# Changes to a minibinder against bacteriohemerythrin

The starting design was a helical minibinder of 94 residues, modelled against bacteriohemerythrin from Pseudomonadota.

Target sequence: MAYMEWTRDLESGITVIDTQHKRIIEFINELHDACQTQNADETSHVMEGLLNYTVTHFEFEEALQERAGYPYLKAHRRIHEIFMKKVAEIRTRSAKGEDVAPELLTLLKGWLASHIKGEDRDYVETVRKITDSDDQEVSGWLNTLLTRFAT

Starting binder: MLSKSEKYWIRAFFLLLMFGDDDEEIFDVFYDFHRELHGGKDLSDEQREEAEQIIREQRRIFREKSGNLSPEEAQEKYYPEFEKAFKKLIEKYR

Here is the predicted structure of the unmutated complex.
Amino acid sequence: MAYMEWTRDLESGITVIDTQHKRIIEFINELHDACQTQNADETSHVMEGLLNYTVTHFEFEEALQERAGYPYLKAHRRIHEIFMKKVAEIRTRSAKGEDVAPELLTLLKGWLASHIKGEDRDYVETVRKITDSDDQEVSGWLNTLLTRFAT
Amino acid sequence: MLSKSEKYWIRAFFLLLMFGDDDEEIFDVFYDFHRELHGGKDLSDEQREEAEQIIREQRRIFREKSGNLSPEEAQEKYYPEFEKAFKKLIEKYR
């Protein structure tokens, strides 16, 4: 049984967003497994990968919302900033030698599920104007964005 | 009755309670929310004082009820009560 499971109630229905959320959950499970082996180097490596991917995901999500004209983008961005401030605090403690991975796992599991479920209905319809578009200019922009955040 | 967007913002406020940071961040987020709903219009000084008192009380209640709970447990157990309290706050300044 995985530490955090992907369930249908997490699905937004936007393929690229669901893929990114699944990837974050994979990172969370990898971090949990690394903690169980007590391998400090692996734990630190996975933790940094998770945090970097989360920032990338937030930036991608916000870019879609901005292009689509989502009226609550400012609020959504603010929520991401609040979370990333907590992440920065955790990173600082980790750099000082504290074992922060259990705290980070608990925080992410509790927060991420709530965040994903809370976002899906309000911005999903708006963002679909971009992701489902037949317009060549829109699909070209999206492909450029996907290339920018693919790595 | 809360709109989808209002429910989303209440979830954001609850996130701030879980992180345990100071009250000022919650106040700033509430002011941004209010401005978005009202075309950039700020709360009056009296309304700010009232909102801050309510938010401080909700944070105090959260700390008392959730002290030893995981974030998942705290959300499951306390979130409905928090939503009701913040609904009153949102309705007060609508």

The binder's first helix lay along the target's helices, with Tyr8, Ala12 and Leu15 against target Ile79, Leu16 against Ile82, and Phe19 against Lys86 and Leu107. From its second helix, Glu25 and Asp32 formed salt bridges with target Lys85 and Arg78. Binder Arg11 and Gln75 hydrogen-bonded to target Ser114.

All structures and binding effects described here came from prediction, and none was measured at the bench. Each variant was made from the running best and compared with it, and changes were carried forward only where stated.

## 1. Positions 19, 28, 32 and 36

Changing phenylalanine 19 to histidine, aspartate 28 to leucine, aspartate 32 to serine and glutamate 36 to aspartate gave a far poorer predicted binder. It could not be placed reliably on the target. Losing Phe19's nonpolar packing or Asp32's salt bridge to target Arg78 may have contributed, but the effects could not be separated.

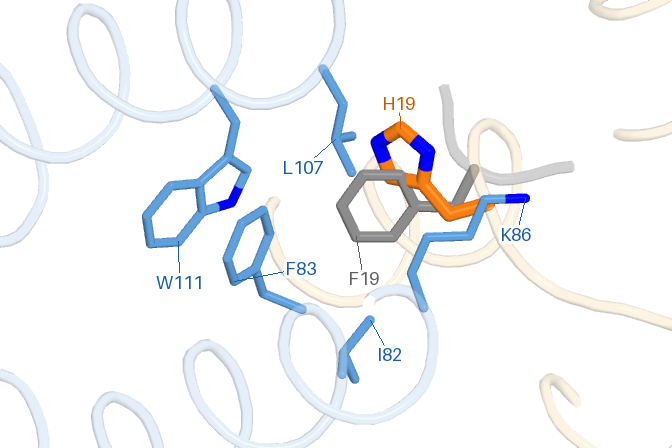
Phenylalanine 19 to histidine near target Lys86 and Leu107, with the old side chain gray, the new one orange and target residues blue. Throughout, dashed lines are the polar contacts of just the one model drawn; the text goes by what most predictions agree on, which may be fewer bonds.

## 2. Positions 11, 19, 32 and 71

Together, arginine 11 to lysine, phenylalanine 19 to tyrosine, aspartate 32 to lysine and proline 71 to alanine were disfavored by the calculation. No trustworthy pose emerged. One possible cause was repulsion, since Lys32 put a positive charge where an acid had paired with target Arg78.

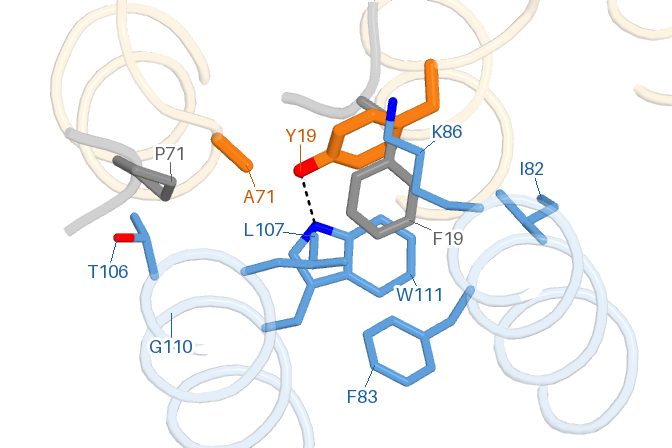
Phenylalanine 19 to tyrosine and proline 71 to alanine, with target Lys86, Leu107 and Gly110.

## 3. Position 15

Leucine 15 to phenylalanine left predicted binding about the same. The ring exchanged leucine's contact with target Ile79 for Ile82, Phe83, Leu107 and Trp111, while binder Phe19 lost target Lys86. Reaching more of this hydrophobic patch brought no net benefit.

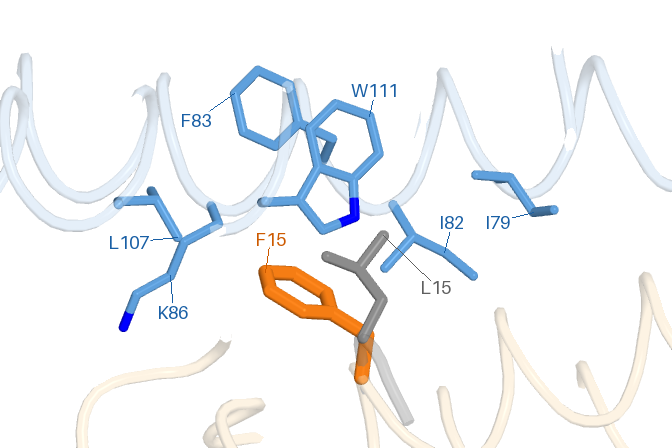
Leucine 15 to phenylalanine among target Ile79, Ile82, Phe83 and Trp111.

## 4. Positions 12 and 25

With alanine 12 to phenylalanine and glutamate 25 to histidine, the variant underperformed badly in silico. Its placement was uncertain. A ring may not have fitted where Ala12's methyl group met target Ile79, and histidine was a poor substitute for the acid paired with target Lys85.

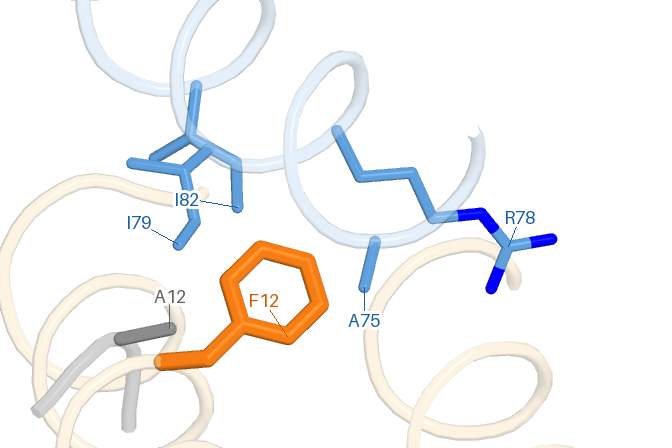
Alanine 12 to phenylalanine beside target Ala75, Arg78, Ile79 and Ile82.

## 5. Positions 37 and 71

Leucine 37 to histidine and proline 71 to methionine made a better predicted binder, which became the running best. Binder Pro71, in the fourth helix, had only grazed the target, whereas the longer, flexible methionine packed against target Gly110 and Trp111. Binder Glu36 also settled against target Lys74. Neither residue at 37 made steady contact, so methionine was the likelier contributor, though it was not tested alone.

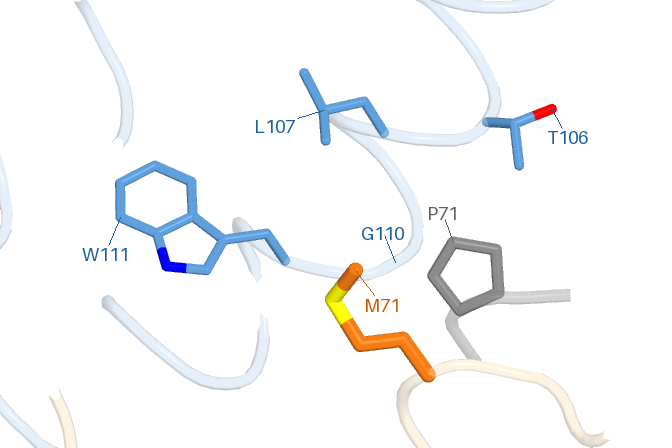
Proline 71 to methionine near target Leu107, Gly110 and Trp111.

## 6. Positions 5, 15, 36 and 72

Serine 5 to glutamate, leucine 15 to isoleucine, glutamate 36 to tyrosine and glutamate 72 to methionine were far inferior by the score. Leu15 had by now nestled against target Ile79, Ile82 and Trp111, but isoleucine only brushed Ile79. Tyr36 gave up the salt bridge to target Lys74. Binder Met72 gained target Gly110 as Met71 lost it, so the interface appeared thinner overall.

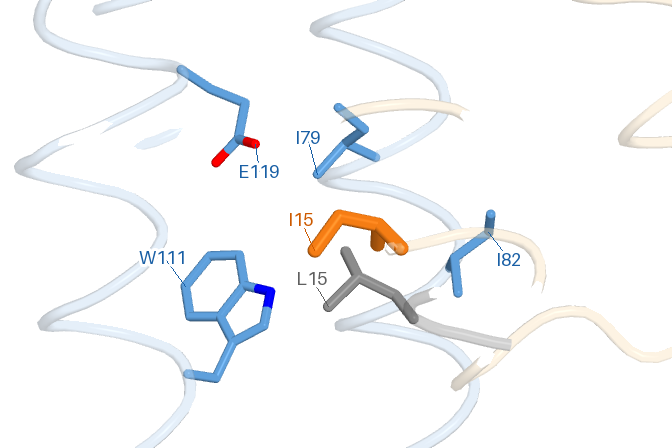
Leucine 15 to isoleucine with target Ile79, Ile82 and Trp111.

## 7. Position 32

Aspartate 32 to proline was expected to hurt binding. The salt bridge to target Arg78 disappeared with no lasting contact in its place. Proline also lacks a backbone amide hydrogen and may have distorted the second helix.

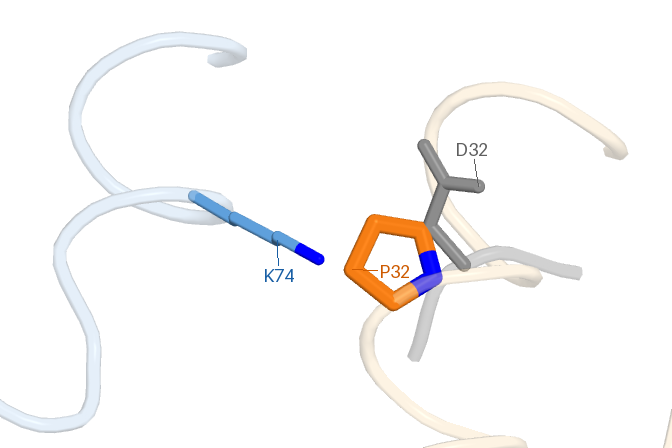
Aspartate 32 to proline near target Lys74, with the old binder laid onto the new pose.

## 8. Positions 4, 19, 25 and 72

The calculation strongly disfavored lysine 4 to phenylalanine, phenylalanine 19 to arginine, glutamate 25 to methionine and glutamate 72 to glutamine. It found no dependable arrangement of the complex. Phe19 had been lying among target Ile82, Phe83, Leu107 and Trp111, probably a costly place for a charge. Met25 also could not keep the salt bridge to target Lys85.

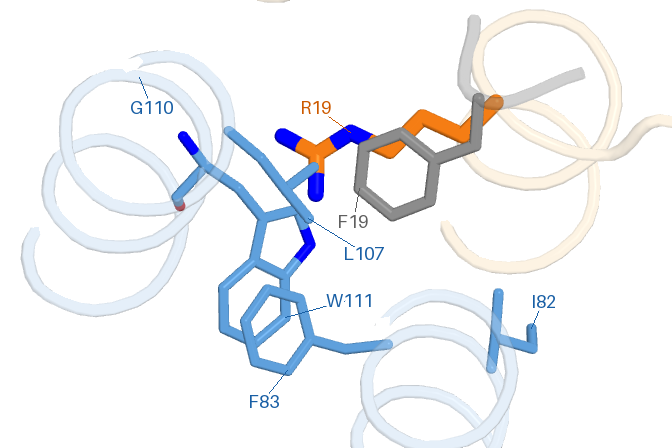
Phenylalanine 19 to arginine among target Ile82, Phe83, Leu107 and Trp111.

## 9. Position 15

Leucine 15 to serine gave a far better predicted binder and was carried forward. Leucine had packed on target Ile79, Ile82 and Trp111. Serine instead hydrogen-bonded to target Ser114, and the binder shifted. Its Tyr8 moved from target Tyr70 to Gly118 and Arg121, and its Ser5 gained a hydrogen bond to target Asp122.

In this pose, binder Trp9 lay among target Tyr72, Ala75, His76 and Ile79, and binder Glu36 hydrogen-bonded to the backbone of target Leu73, Lys74 and Ala75. A small polar residue at 15 seemed to allow a better seating of the whole binder.

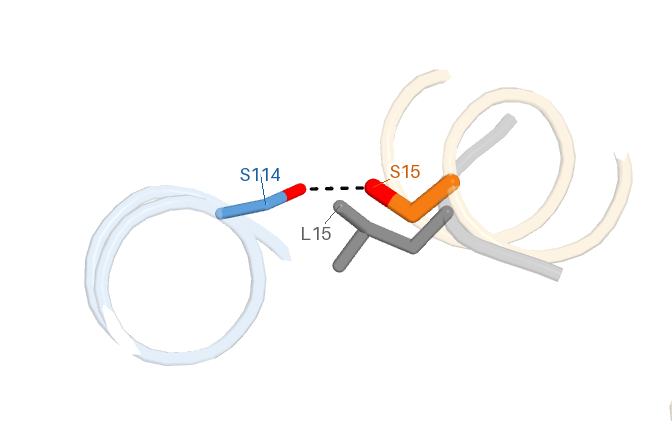
Leucine 15 to serine beside target Ser114, with the old binder laid onto the new pose.

## 10. Positions 9 and 19

Tryptophan 9 to phenylalanine with phenylalanine 19 to leucine performed about equally in silico and was not kept. Phe9 retained target Tyr72, Ala75 and Ile79 but lost tryptophan's hydrogen bonds to Tyr70 and Asp122. Leu19 kept target Trp111 and added packing on Ile82, Phe83 and Leu107. Gains at one site may have offset losses at the other.

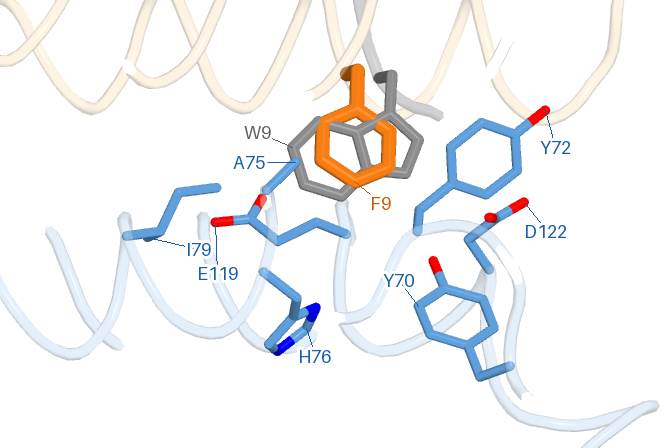
Tryptophan 9 to phenylalanine with target Tyr70, Tyr72, Ile79 and Asp122.

## 11. Positions 11, 12, 16 and 33

Arginine 11 to valine, alanine 12 to glycine, leucine 16 to isoleucine and phenylalanine 33 to histidine yielded a poorer predicted binder. Val11 and Ile16 gained packing, and Gly12 replaced alanine's packing on target Glu119 with a backbone hydrogen bond. However, His33 lost phenylalanine's contact with target Tyr72, and binder Ser15 switched from target Ser114 to Trp111. Glycine and valine may also have weakened the first helix.

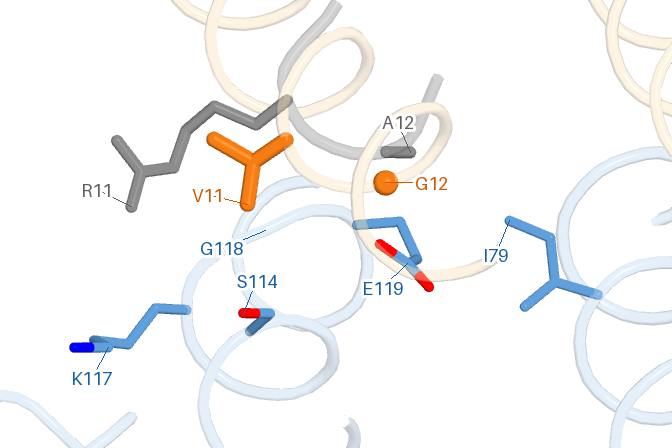
Arginine 11 to valine and alanine 12 to glycine, with target Ser114, Gly118 and Glu119.

## 12. Position 32

Aspartate 32 to glutamate was inferior by the score. The longer acid still rested on target Lys74 and Ala75 but no longer paired with Arg78, and binder Ser5 lost target Tyr72. Keeping the charge was not enough, which suggested that fit mattered here.

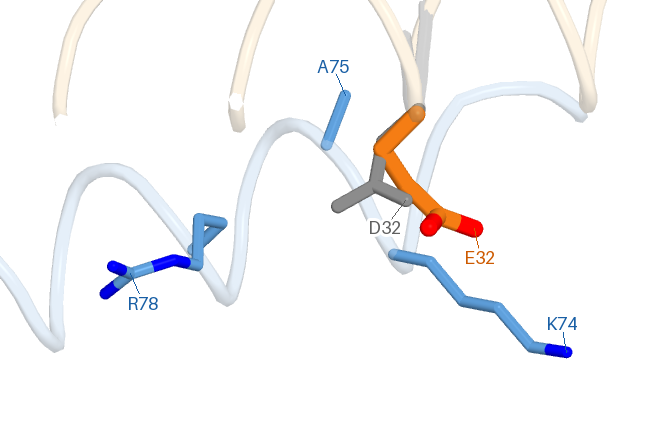
Aspartate 32 to glutamate beside target Lys74, Ala75 and Arg78.

## 13. Position 12

Alanine 12 to glutamate was expected to hurt binding severely. The variant had no reliable pose. Because alanine had sat directly against target Glu119, a larger, negatively charged side chain probably brought both crowding and repulsion.

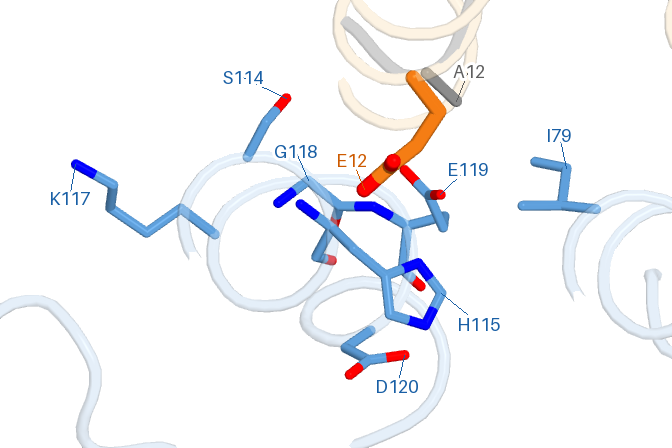
Alanine 12 to glutamate near target Ile79 and Glu119, with the variant laid onto the earlier design's pose.

## 14. Positions 8, 19, 25 and 36

A variant combining tyrosine 8 to phenylalanine, phenylalanine 19 to tryptophan, glutamate 25 to methionine and glutamate 36 to aspartate underperformed by a wide margin in silico. The binder moved: Phe8 left target Gly118 and Arg121, and Trp9 lost target Tyr70 and Tyr72. Met25 lost the salt bridge to target Lys85. Asp36 paired with target Lys74 but lacked glutamate's backbone hydrogen bonds, perhaps because it was too short.

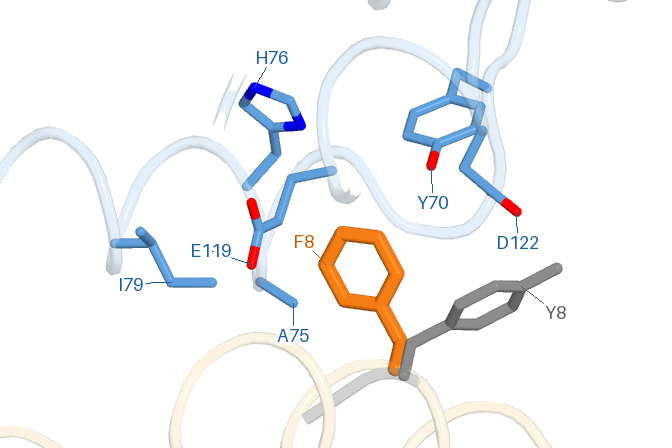
Tyrosine 8 to phenylalanine near target Glu119 and Asp122, with the old binder laid onto the new pose.

## 15. Positions 8 and 36

Tyrosine 8 to arginine with glutamate 36 to leucine was heavily disfavored by the calculation. Arg8 kept tyrosine's packing partners and added a salt bridge to target Asp122. Leu36 still touched target Pro71 and Tyr72 but could not hydrogen-bond to the backbone of Leu73, Lys74 and Ala75. Such exposed backbone at a helix's start suits an acidic partner, so this loss was a plausible cause. Binder Trp9 also lost its bond to target Tyr70.

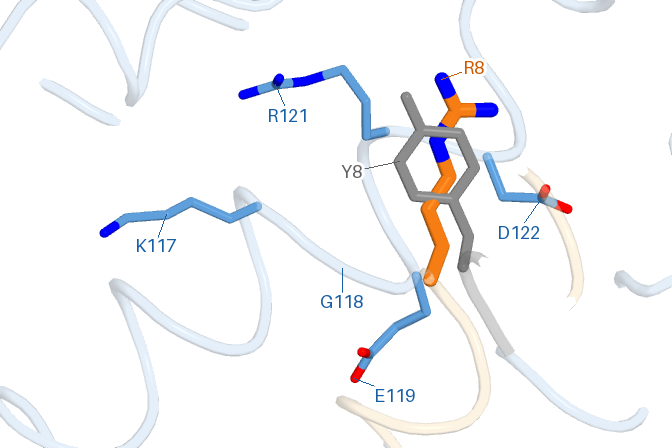
Tyrosine 8 to arginine with target Gly118, Arg121 and Asp122.

## 16. Positions 4, 8, 11 and 32

Lysine 4 to arginine, tyrosine 8 to leucine, arginine 11 to lysine and aspartate 32 to isoleucine together outperformed the running best in silico and replaced it. Positions 4 and 11 stayed peripheral, and Leu8 covered target Gly118, Arg121 and Asp122 as tyrosine had. Ile32 traded the salt bridge for packing on target Arg78, while keeping Lys74 and Ala75. Binder Leu16 closed onto target Ile82.

The hydrocarbon stems of lysine and arginine can suit a nonpolar partner. That may have helped at 32, although no single change could be credited.

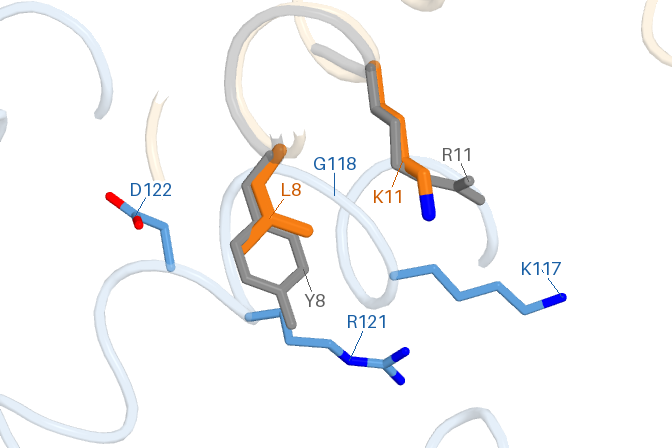
Tyrosine 8 to leucine and arginine 11 to lysine, with target Lys117, Gly118, Arg121 and Asp122.

## 17. Positions 4, 9, 19 and 21

Arginine 4 to glutamine, tryptophan 9 to arginine, phenylalanine 19 to threonine and aspartate 21 to tryptophan produced a much poorer predicted binder. Of tryptophan's broad packing and hydrogen bonding, Arg9 kept only contact with target Tyr72. Thr19 lost target Gly110. In a binder loop, Trp21 exchanged a salt bridge to target Lys86 for packing on Ile79, Ile82 and Phe83, which apparently could not make up for the losses.

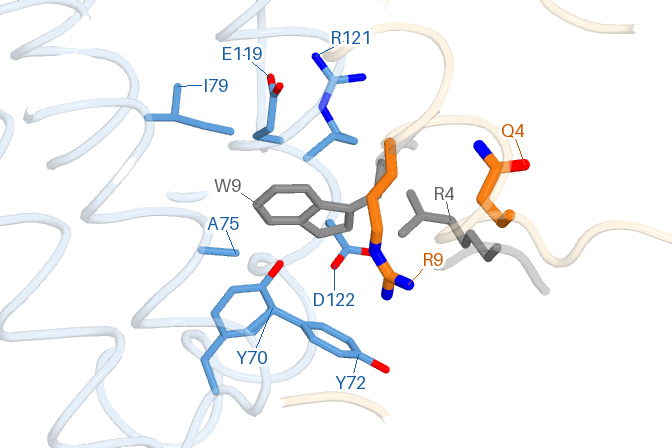
Tryptophan 9 to arginine and arginine 4 to glutamine, with target Tyr70, Tyr72, Arg121 and Asp122.

## The final design and what the target favored

The best design overall was variant 16, a far better predicted binder than the start, with a confidently modelled interface. It carried Arg4, Leu8, Lys11, Ser15, Ile32, His37 and Met71.

Final binder: MLSRSEKLWIKAFFSLLMFGDDDEEIFDVFYIFHREHHGGKDLSDEQREEAEQIIREQRRIFREKSGNLSMEEAQEKYYPEFEKAFKKLIEKYR

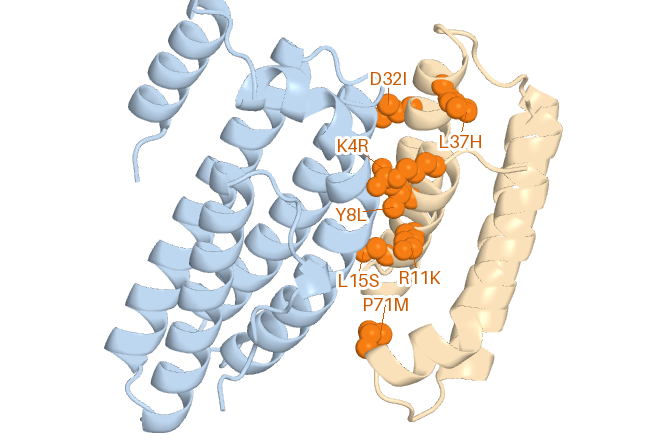
The final complex, with the target pale blue, the binder pale orange and side chains that differ from the start as orange spheres.

On the binder's first helix, the predictions favored serine at 15, bonded to target Ser114, and alanine at 12, against target Glu119. Trp9 made the broadest contacts, packing from target Tyr72 to Ile79 and bonding to Tyr70 and Asp122, though phenylalanine was tolerated alongside Leu19. Leucine served at 8, while nonpolar residues at 16 and 19 covered target Ile82, Leu107 and Trp111.

On the second helix, they favored glutamate at 36, facing the backbone of target Leu73 to Ala75. Binder Phe33 and His37 both met target Tyr72 in the final pose. Position 32 accepted aspartate or isoleucine, each in contact with target Arg78, and in the final design binder Asp28 supplied the salt bridge to that arginine.

The calculations argued most directly against glutamate at 12 and proline or glutamate at 32. On weaker evidence from combined changes, they also disfavored a ring at 12, arginine at 9, polar or charged residues at 19, and replacing Glu36.